Point mutations in a nanobody modelled against an Aquisalinus luteolus RNA-binding protein

The target is an RNA-binding protein from Aquisalinus luteolus.

Target sequence: MLTDEQAAFWQRFCDATSHRGQPLDCDSFGGPDIADELLMLVLSGRKRATCSNACWVKKGFMPMPRRGGLAIVTDAANNPACVIRTEKVTIKPFRDVTVAFAWREGEGSRMLSDWKRGHRHFFHREALENGFAFRETDLCIFEEFTMIWQP

Starting nanobody, numbered sequentially rather than by an antibody scheme: QVQLVESGGGSVQAGGSLRLSCAASGRTDDIKLIAWFRQAPGKERENVAVINFIYGSTYYAESVKGRFTISRDNAKNTVYLQMNSLKPEDTAVYYCAAILKGNGGLFGPVELFYWGQGTQVTVSS

Modelled complex:
């Protein structure tokens, strides 16, 4: 359930755009340490993609993203900041990530080697904390999006 | 912050049932999901079941599917794990864990968990 502030934000979006429906998700990117930084990258248009382990959909931790789906991006304090729209969803092995995708994600150096190193470390850690092993062949969800609204 | 308190653990013979409770307090409106984990001696902690508060979906590990049921009582801020047809291999310390909104889980990686202290379940043959 959305907080009262998040629901009011969504209502303002719906009133401004005549949209009907609910967002697929409402959260921040990257965890509390970097969520505000990643939000600023979204608002500036630099961050336009994200990558997640596909197993989390099957495990009930996240929804399956779909083209045209909307999400609320929040800051680290859970305050709603903007609405993004999913433009493309690709499900493929982690090892098949492309230079173009690493660039679109817009984080850090945007270099593929740095992208792989950082995401490999993160996915190994999250898998370990949840009792799995992460493998380079595991399916990931490569999602591209645009920021479509801010108040 | 969120505090989680497990209860309902104990000893039972194989084939028996137990119901674990995970009572949440603090920032309960911010909870995105609750998961149950277990850890047997000398083994790594493993995910057992998840209930997602945003989507209403549930997940079960293959080893417990069909025997365990996760459920929620919103009025009491409590999540339950009903464990039926228990086996000796279900013996473990069971933990509940919460993920809150705003901790970086947008379409993505698992965020920091807030953990309970755990409750022992022992299944004797």
């Amino acid at each position: 359930m959305l907080t009262d502030e998040q629901a009011a934000f969504w209502q303002r979006f719906c009133d401004a755009t005549s949209h009907r429906g609910q967002p697929l998700d409402c959260d921040s990117f990257g965890g509390p340490d970097i969520a505000d930084e990643l939000l600023m990258l979204v608002l500036s248009g630099r961050k336009r993609a994200t990558c997640s382990n596909a197993c989390w959909v099957k495990k009930g931790f996240m929804p399956m993203p779909r083209r045209g789906g909307l999400a609320i991006v929040t800051d680290a304090a859970n305050n709603p900041a903007c609405v993004i729209r999913t433009e493309k969803v690709t499900i493929k092995p982690f090892r098949d990530v492309t230079v173009a995708f690493a660039w679109r994600e817009g984080e850090g150096s945007r270099m593929l080697s740095d992208w792989k190193r950082g995401h490999r470390h993160f996915f190994h850690r999250e898998a370990l904390e949840n009792g799995f092993a992460f493998r380079e062949t595991d399916l990931c969800i490569f999602e591209e999006f645009t920021m479509i609204w801010q108040p | 912050q969120v505090q989680l308190v497990e209860s309902g653990g104990g000893s039972v013979q194989a084939g028996g049932s137990l119901r674990l409770s995970c009572a949440a307090s603090g920032r309960t409106d911010d909870i995105k999901l609750i998961a149950w984990f277990r850890q047997a001696p000398g083994k790594e902690r493993e995910n057992v079941a998840v209930i997602n508060f945003i989507y209403g979906s549930t997940y079960y590990a293959e080893s417990v599917k069909g025997r365990f049921t996760i459920s929620r009582d919103n009025a009491k801020n409590t999540v339950y794990l009903q464990m039926n047809s228990l086996k000796p291999e279900d013996t473990a310390v069971y933990y509940c864990a919460a993920i809150l909104k705003g901790n970086g889980g947008l379409f993505g990686p698992v965020e920091l968990f807030y953990w309970g202290q755990g409750t022992q379940v022992t299944v004797s043959s």

All structures, and all judgments of whether binding rises, falls or holds, are computed rather than measured.

The first variant changes G to H at position 102 of the binder, in CDR3, where the glycine backbone hydrogen-bonds to target D27 and S28. In short, binding is predicted to be worse. The histidine cannot be placed reliably, so its contacts are unknown, but the loop may lack room for a ring here. The starting design remains the baseline.

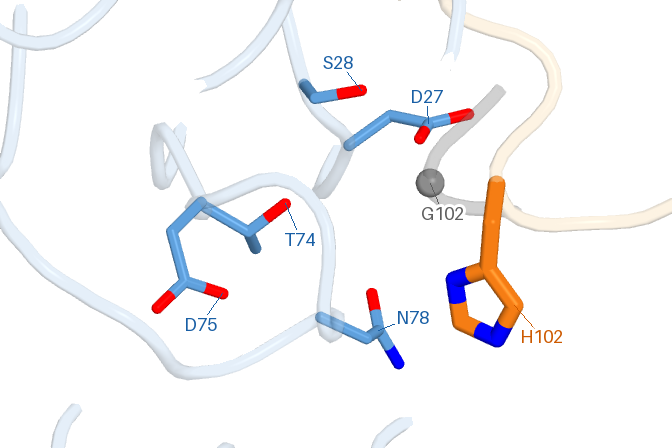
G (gray) to H (orange) at position 102, with target residues including D27, S28 and N78 in blue. Here and below, any dashes link polar atoms that lie close in one sampled model; a bond that most other predictions lack is treated as absent in the text.

The same glycine, with its backbone bonds to target D27 and S28, is next mutated from G to L at position 102. Carrying leucine, the binder is expected to bind worse than the baseline. Again no dependable pose emerges. Since both a polar and a nonpolar replacement fare poorly, the small size or backbone freedom of glycine probably matters, and it stays.

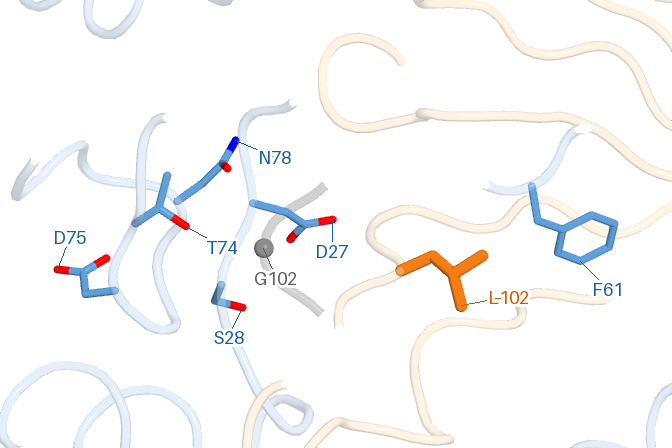
G to L at position 102, overlaid on the earlier pose near target D27, S28 and N78.

Further along CDR3, L to G at position 112 removes a side chain with no consistent target contact. This mutation improves predicted binding. The G112 backbone now hydrogen-bonds to target E129, while binder K32 gains packing against target D27 and binder I99 leaves target F61. Glycine may let the loop bring its backbone up to the target helix bearing E129. This variant becomes the baseline.

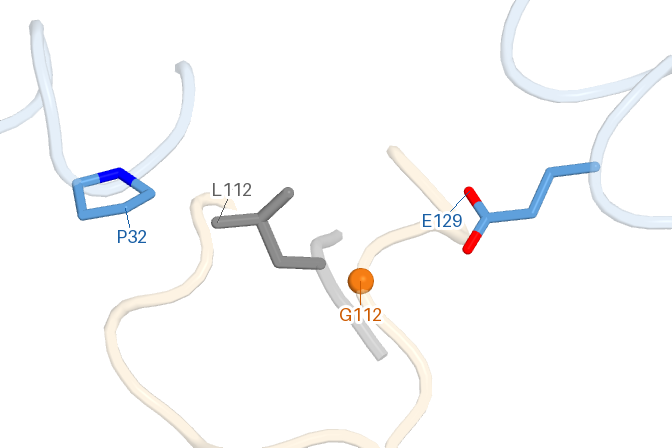
L to G at position 112, with target P32 and E129.

In CDR2, Y to L at position 59 replaces a ring lying against target K58, K59 and G60, at the end of a helix. With leucine in place, modelled binding is greatly reduced. The new pose is too uncertain to interpret, although a branched side chain plausibly cannot cover the lysine chains and adjoining backbone as a flat ring does. Tyrosine is retained.

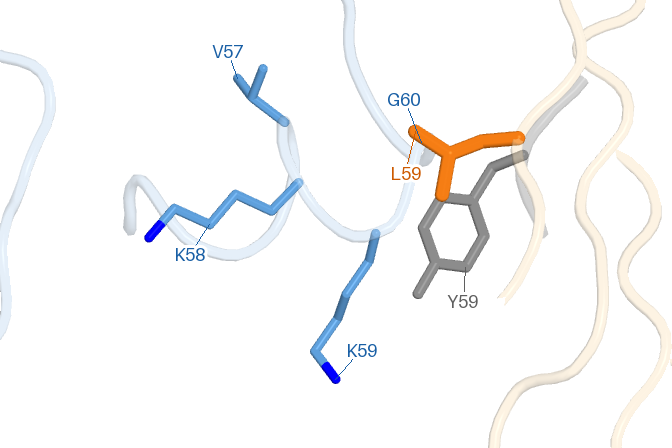
Y to L at position 59, with target V57, K58, K59 and G60.

Also in CDR2, N to R at position 52 lengthens a residue that only grazes target F61. If this mutation is made, the binder is predicted to bind better. Arginine hydrogen-bonds to the backbone of target G60 and rests against target P63, so its reach probably lets it engage a loop that asparagine largely misses. Binder I54 also meets target P23, while binder G102, G104 and F107 each give up an interaction. The mutation is carried forward.

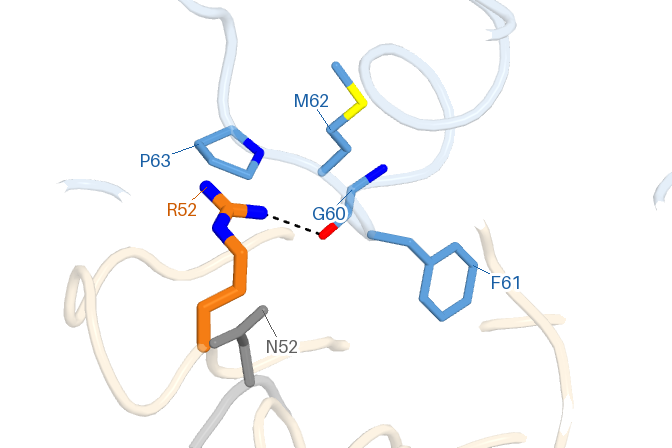
N to R at position 52, with target G60, F61, M62 and P63.

The mutation V to S at position 110 alters a CDR3 residue that nestles against target W56 and F61 and bonds through its backbone to target E126 and N130. Against the baseline, this variant ranks far lower for predicted binding. Serine holds no lasting contact, and neighbouring binder P109 shifts from target F122 to W56. A small hydroxyl group is probably a poor substitute for nonpolar bulk beside aromatic rings. Valine stays.

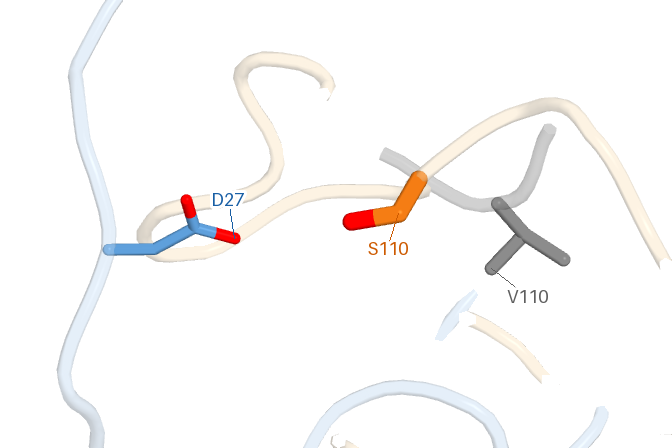
V to S at position 110, with the earlier binder overlaid on the new pose and target D27 drawn.

Returning to CDR2, Y to N at position 55 removes a ring that touches target L24. The predicted result is little or no change in binding. Asparagine makes no persistent contact, but binder I54 takes up packing against target L24, which may compensate. The baseline is unchanged.

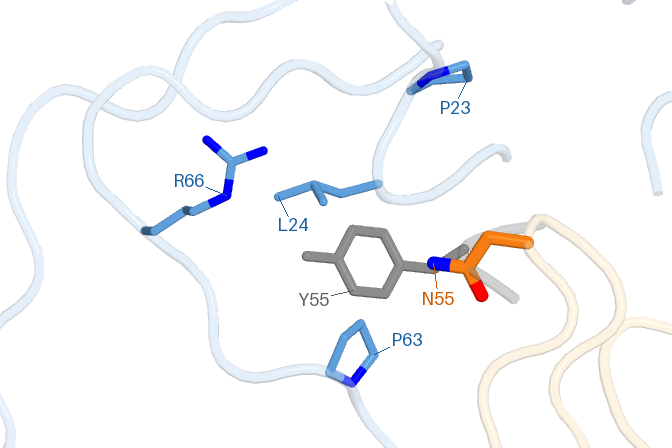
Y to N at position 55, with target P23, L24, P63 and R66.

In CDR3, F to Y at position 107 adds a hydroxyl to a residue that contacts target D25, A71 and E143, with a backbone hydrogen bond to D25. Carrying tyrosine, the binder is expected to bind much like the baseline. The ring keeps those partners and adds target T50, while the backbone bond moves to target S52. The site seems to accommodate the hydroxyl without rewarding it, and the mutation is not adopted.

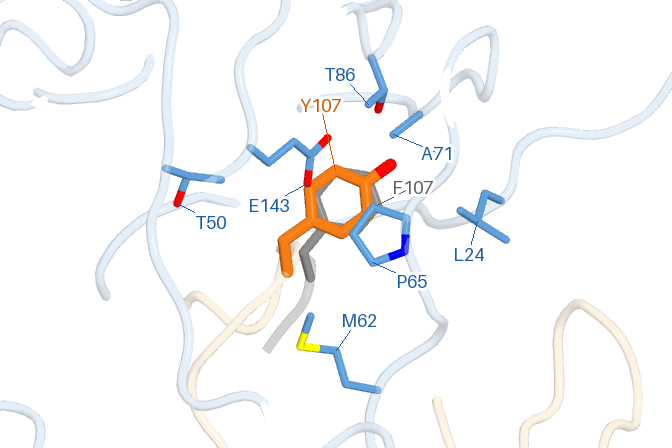
F to Y at position 107, with target residues including T50, A71 and E143.

The mutation I to L at position 54 moves the branch point of a CDR2 side chain lying among target L2, P23, D25 and C26. When introduced, it improves modelled binding. Leucine sits against target M1, L2 and D25, and the backbone of binder K101 gains a hydrogen bond to target N78, though binder F53, Y55 and F107 each lose a contact. Leucine may fit the nonpolar N-terminal residues of the target better, but the contacts alone do not settle this. The variant becomes the baseline.

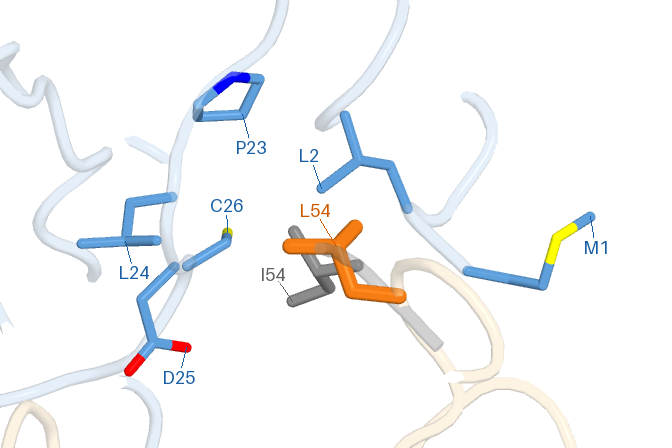
I to L at position 54, with target residues including M1, L2, P23 and D25.

Beside it, F to Y at position 53 changes a residue whose backbone hydrogen-bonds to that of target M1. With this mutation applied, predicted binding is roughly maintained. The same bond persists, as might be expected of an interaction that does not use the side chain. Phenylalanine is kept.

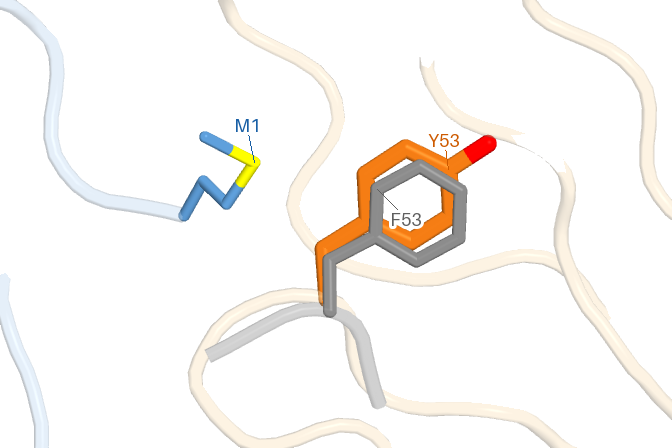
F to Y at position 53, with target M1.

On the baseline that now includes L54, V to S at position 110 again replaces the valine that contacts target W56 and F61 and bonds to target E126 and N130. If serine is introduced here, the binder is predicted to bind worse. Serine touches target F122 but keeps none of the valine's partners. New backbone bonds from binder G104 and G105 to target S28 apparently cannot offset that loss, and valine is retained.

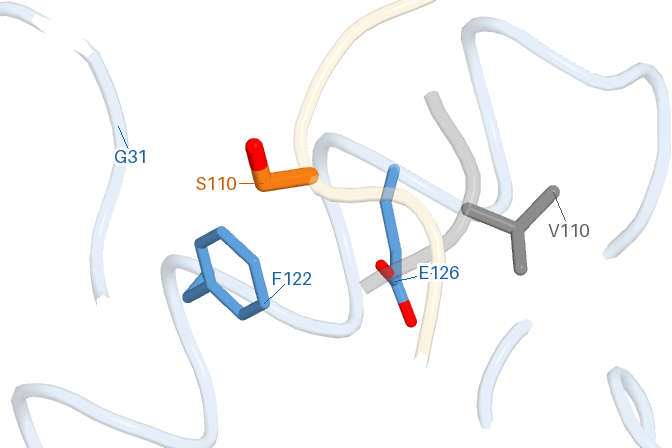
V to S at position 110, with the earlier binder overlaid on the new pose near target G31, F122 and E126.

The mutation Y to N at position 55 also recurs, with the tyrosine now lying against target Q22 and P23 and hydrogen-bonding to the P23 backbone. Compared with the baseline, the variant ranks about equally for computed binding. Asparagine again has no stable partner, while binder L54 gains target L24 and loses target M1. The tyrosine contacts therefore appear dispensable in both backgrounds. The baseline stands.

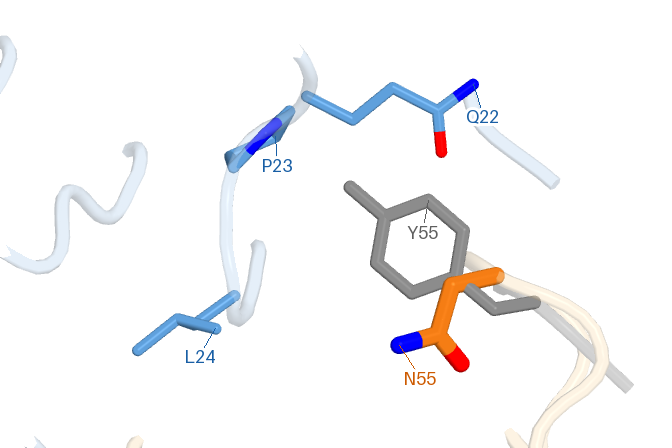
Y to N at position 55, with target Q22, P23 and L24.

In CDR1, A to V at position 35 enlarges a side chain that touches target F61. In brief, no appreciable change in binding is predicted. Valine meets the same ring, and binder R45 and F113 gain contacts with target E129 and N130, respectively. There seems to be room for the added methyl groups but no net benefit, so alanine stays.

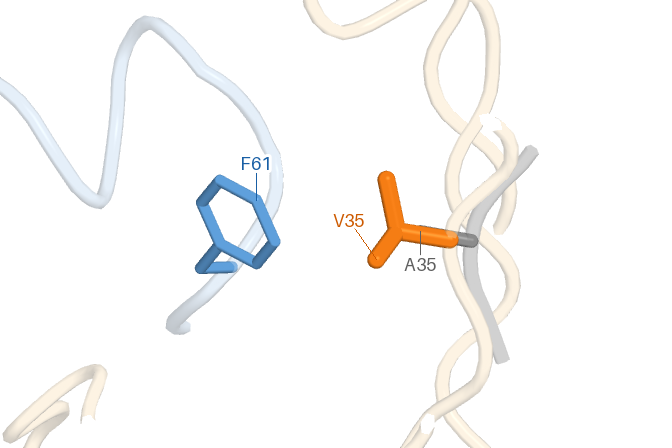
A to V at position 35, with target F61.

The mutation F to S at position 107 removes a CDR3 ring now surrounded by target L24, T50, M62, P65, A71 and E143, at a residue whose backbone bonds to target S52. Carrying serine, the binder is expected to bind about as well as the baseline. Serine keeps the backbone bond and hydrogen-bonds to target T50. Binder G102 and G104 gain backbone bonds to target S28, and G104 another to target G30. These polar interactions may balance the lost packing. The mutation is not carried forward.

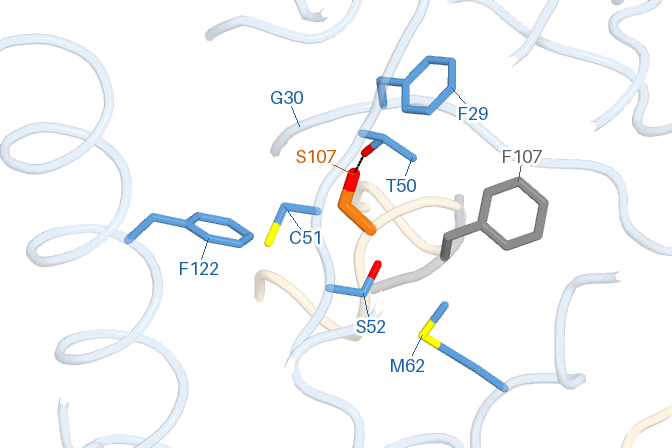
F to S at position 107, with target residues including G30, T50, S52 and M62.

Near the end of CDR3, F to Q at position 113 puts an amide in place of a ring that rests on target F61. This mutation impairs predicted binding. Glutamine hydrogen-bonds to target N130 instead, binder N47 loses touch with target F61, and binder V110 loses its backbone bond to target E126. Although binder I99 regains target F61, the new interactions probably do not replace the packing between aromatic rings. Phenylalanine is retained.

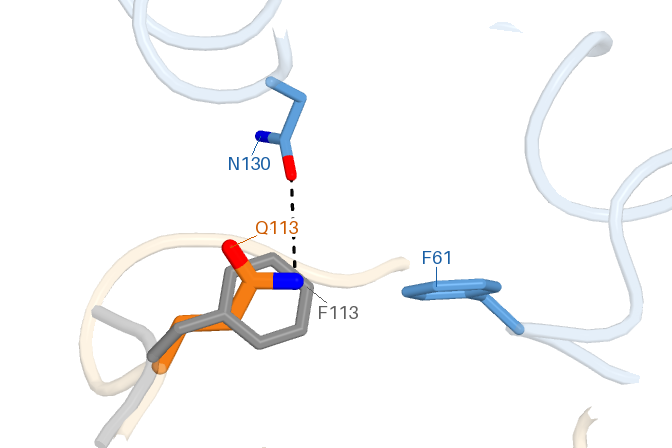
F to Q at position 113, with target F61 and N130.

The best design overall combines L to G at position 112, N to R at position 52 and I to L at position 54. It is predicted to bind far better than the starting nanobody, and its interface is modelled with confidence.

Final sequence: QVQLVESGGGSVQAGGSLRLSCAASGRTDDIKLIAWFRQAPGKERENVAVIRFLYGSTYYAESVKGRFTISRDNAKNTVYLQMNSLKPEDTAVYYCAAILKGNGGLFGPVEGFYWGQGTQVTVSS

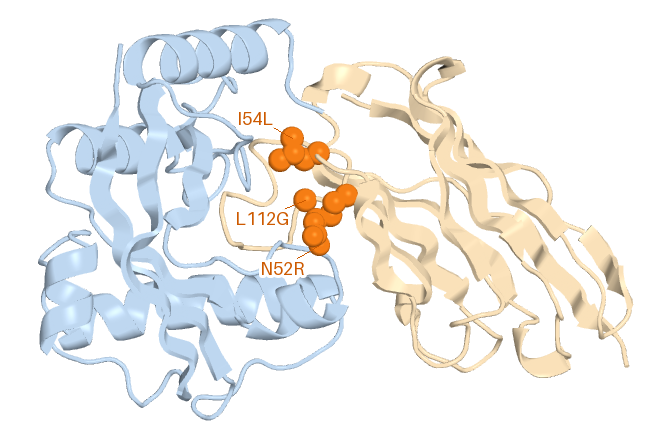
The final complex, with the target in pale blue, the binder in pale orange and side chains that differ from the start as orange spheres.

The predictions favor a binder that covers target W56 and F61 with nonpolar side chains, supplied here by V110 and F113, and lays tyrosine 59 against target K58 to G60. In CDR2, they also favor a long hydrogen-bond donor, arginine, at position 52 to reach the target G60 backbone, and leucine at position 54 beside the target N terminus. In CDR3, glycine is preferred at positions 102 and 112, where the binder backbone bonds to target D27 and E129. Binder K32 forms salt bridges with target D25 and D27, and binder L106 packs along that same acidic loop, although neither position is tested by mutation.

Binder positions 35, 53, 55 and 107 tolerate the replacements tried without a predicted gain, so even an extensively packed side chain need not be essential. The changes to avoid, on these predictions, are added bulk at position 102, leucine in place of the ring at position 59, and polar side chains at positions 110 and 113.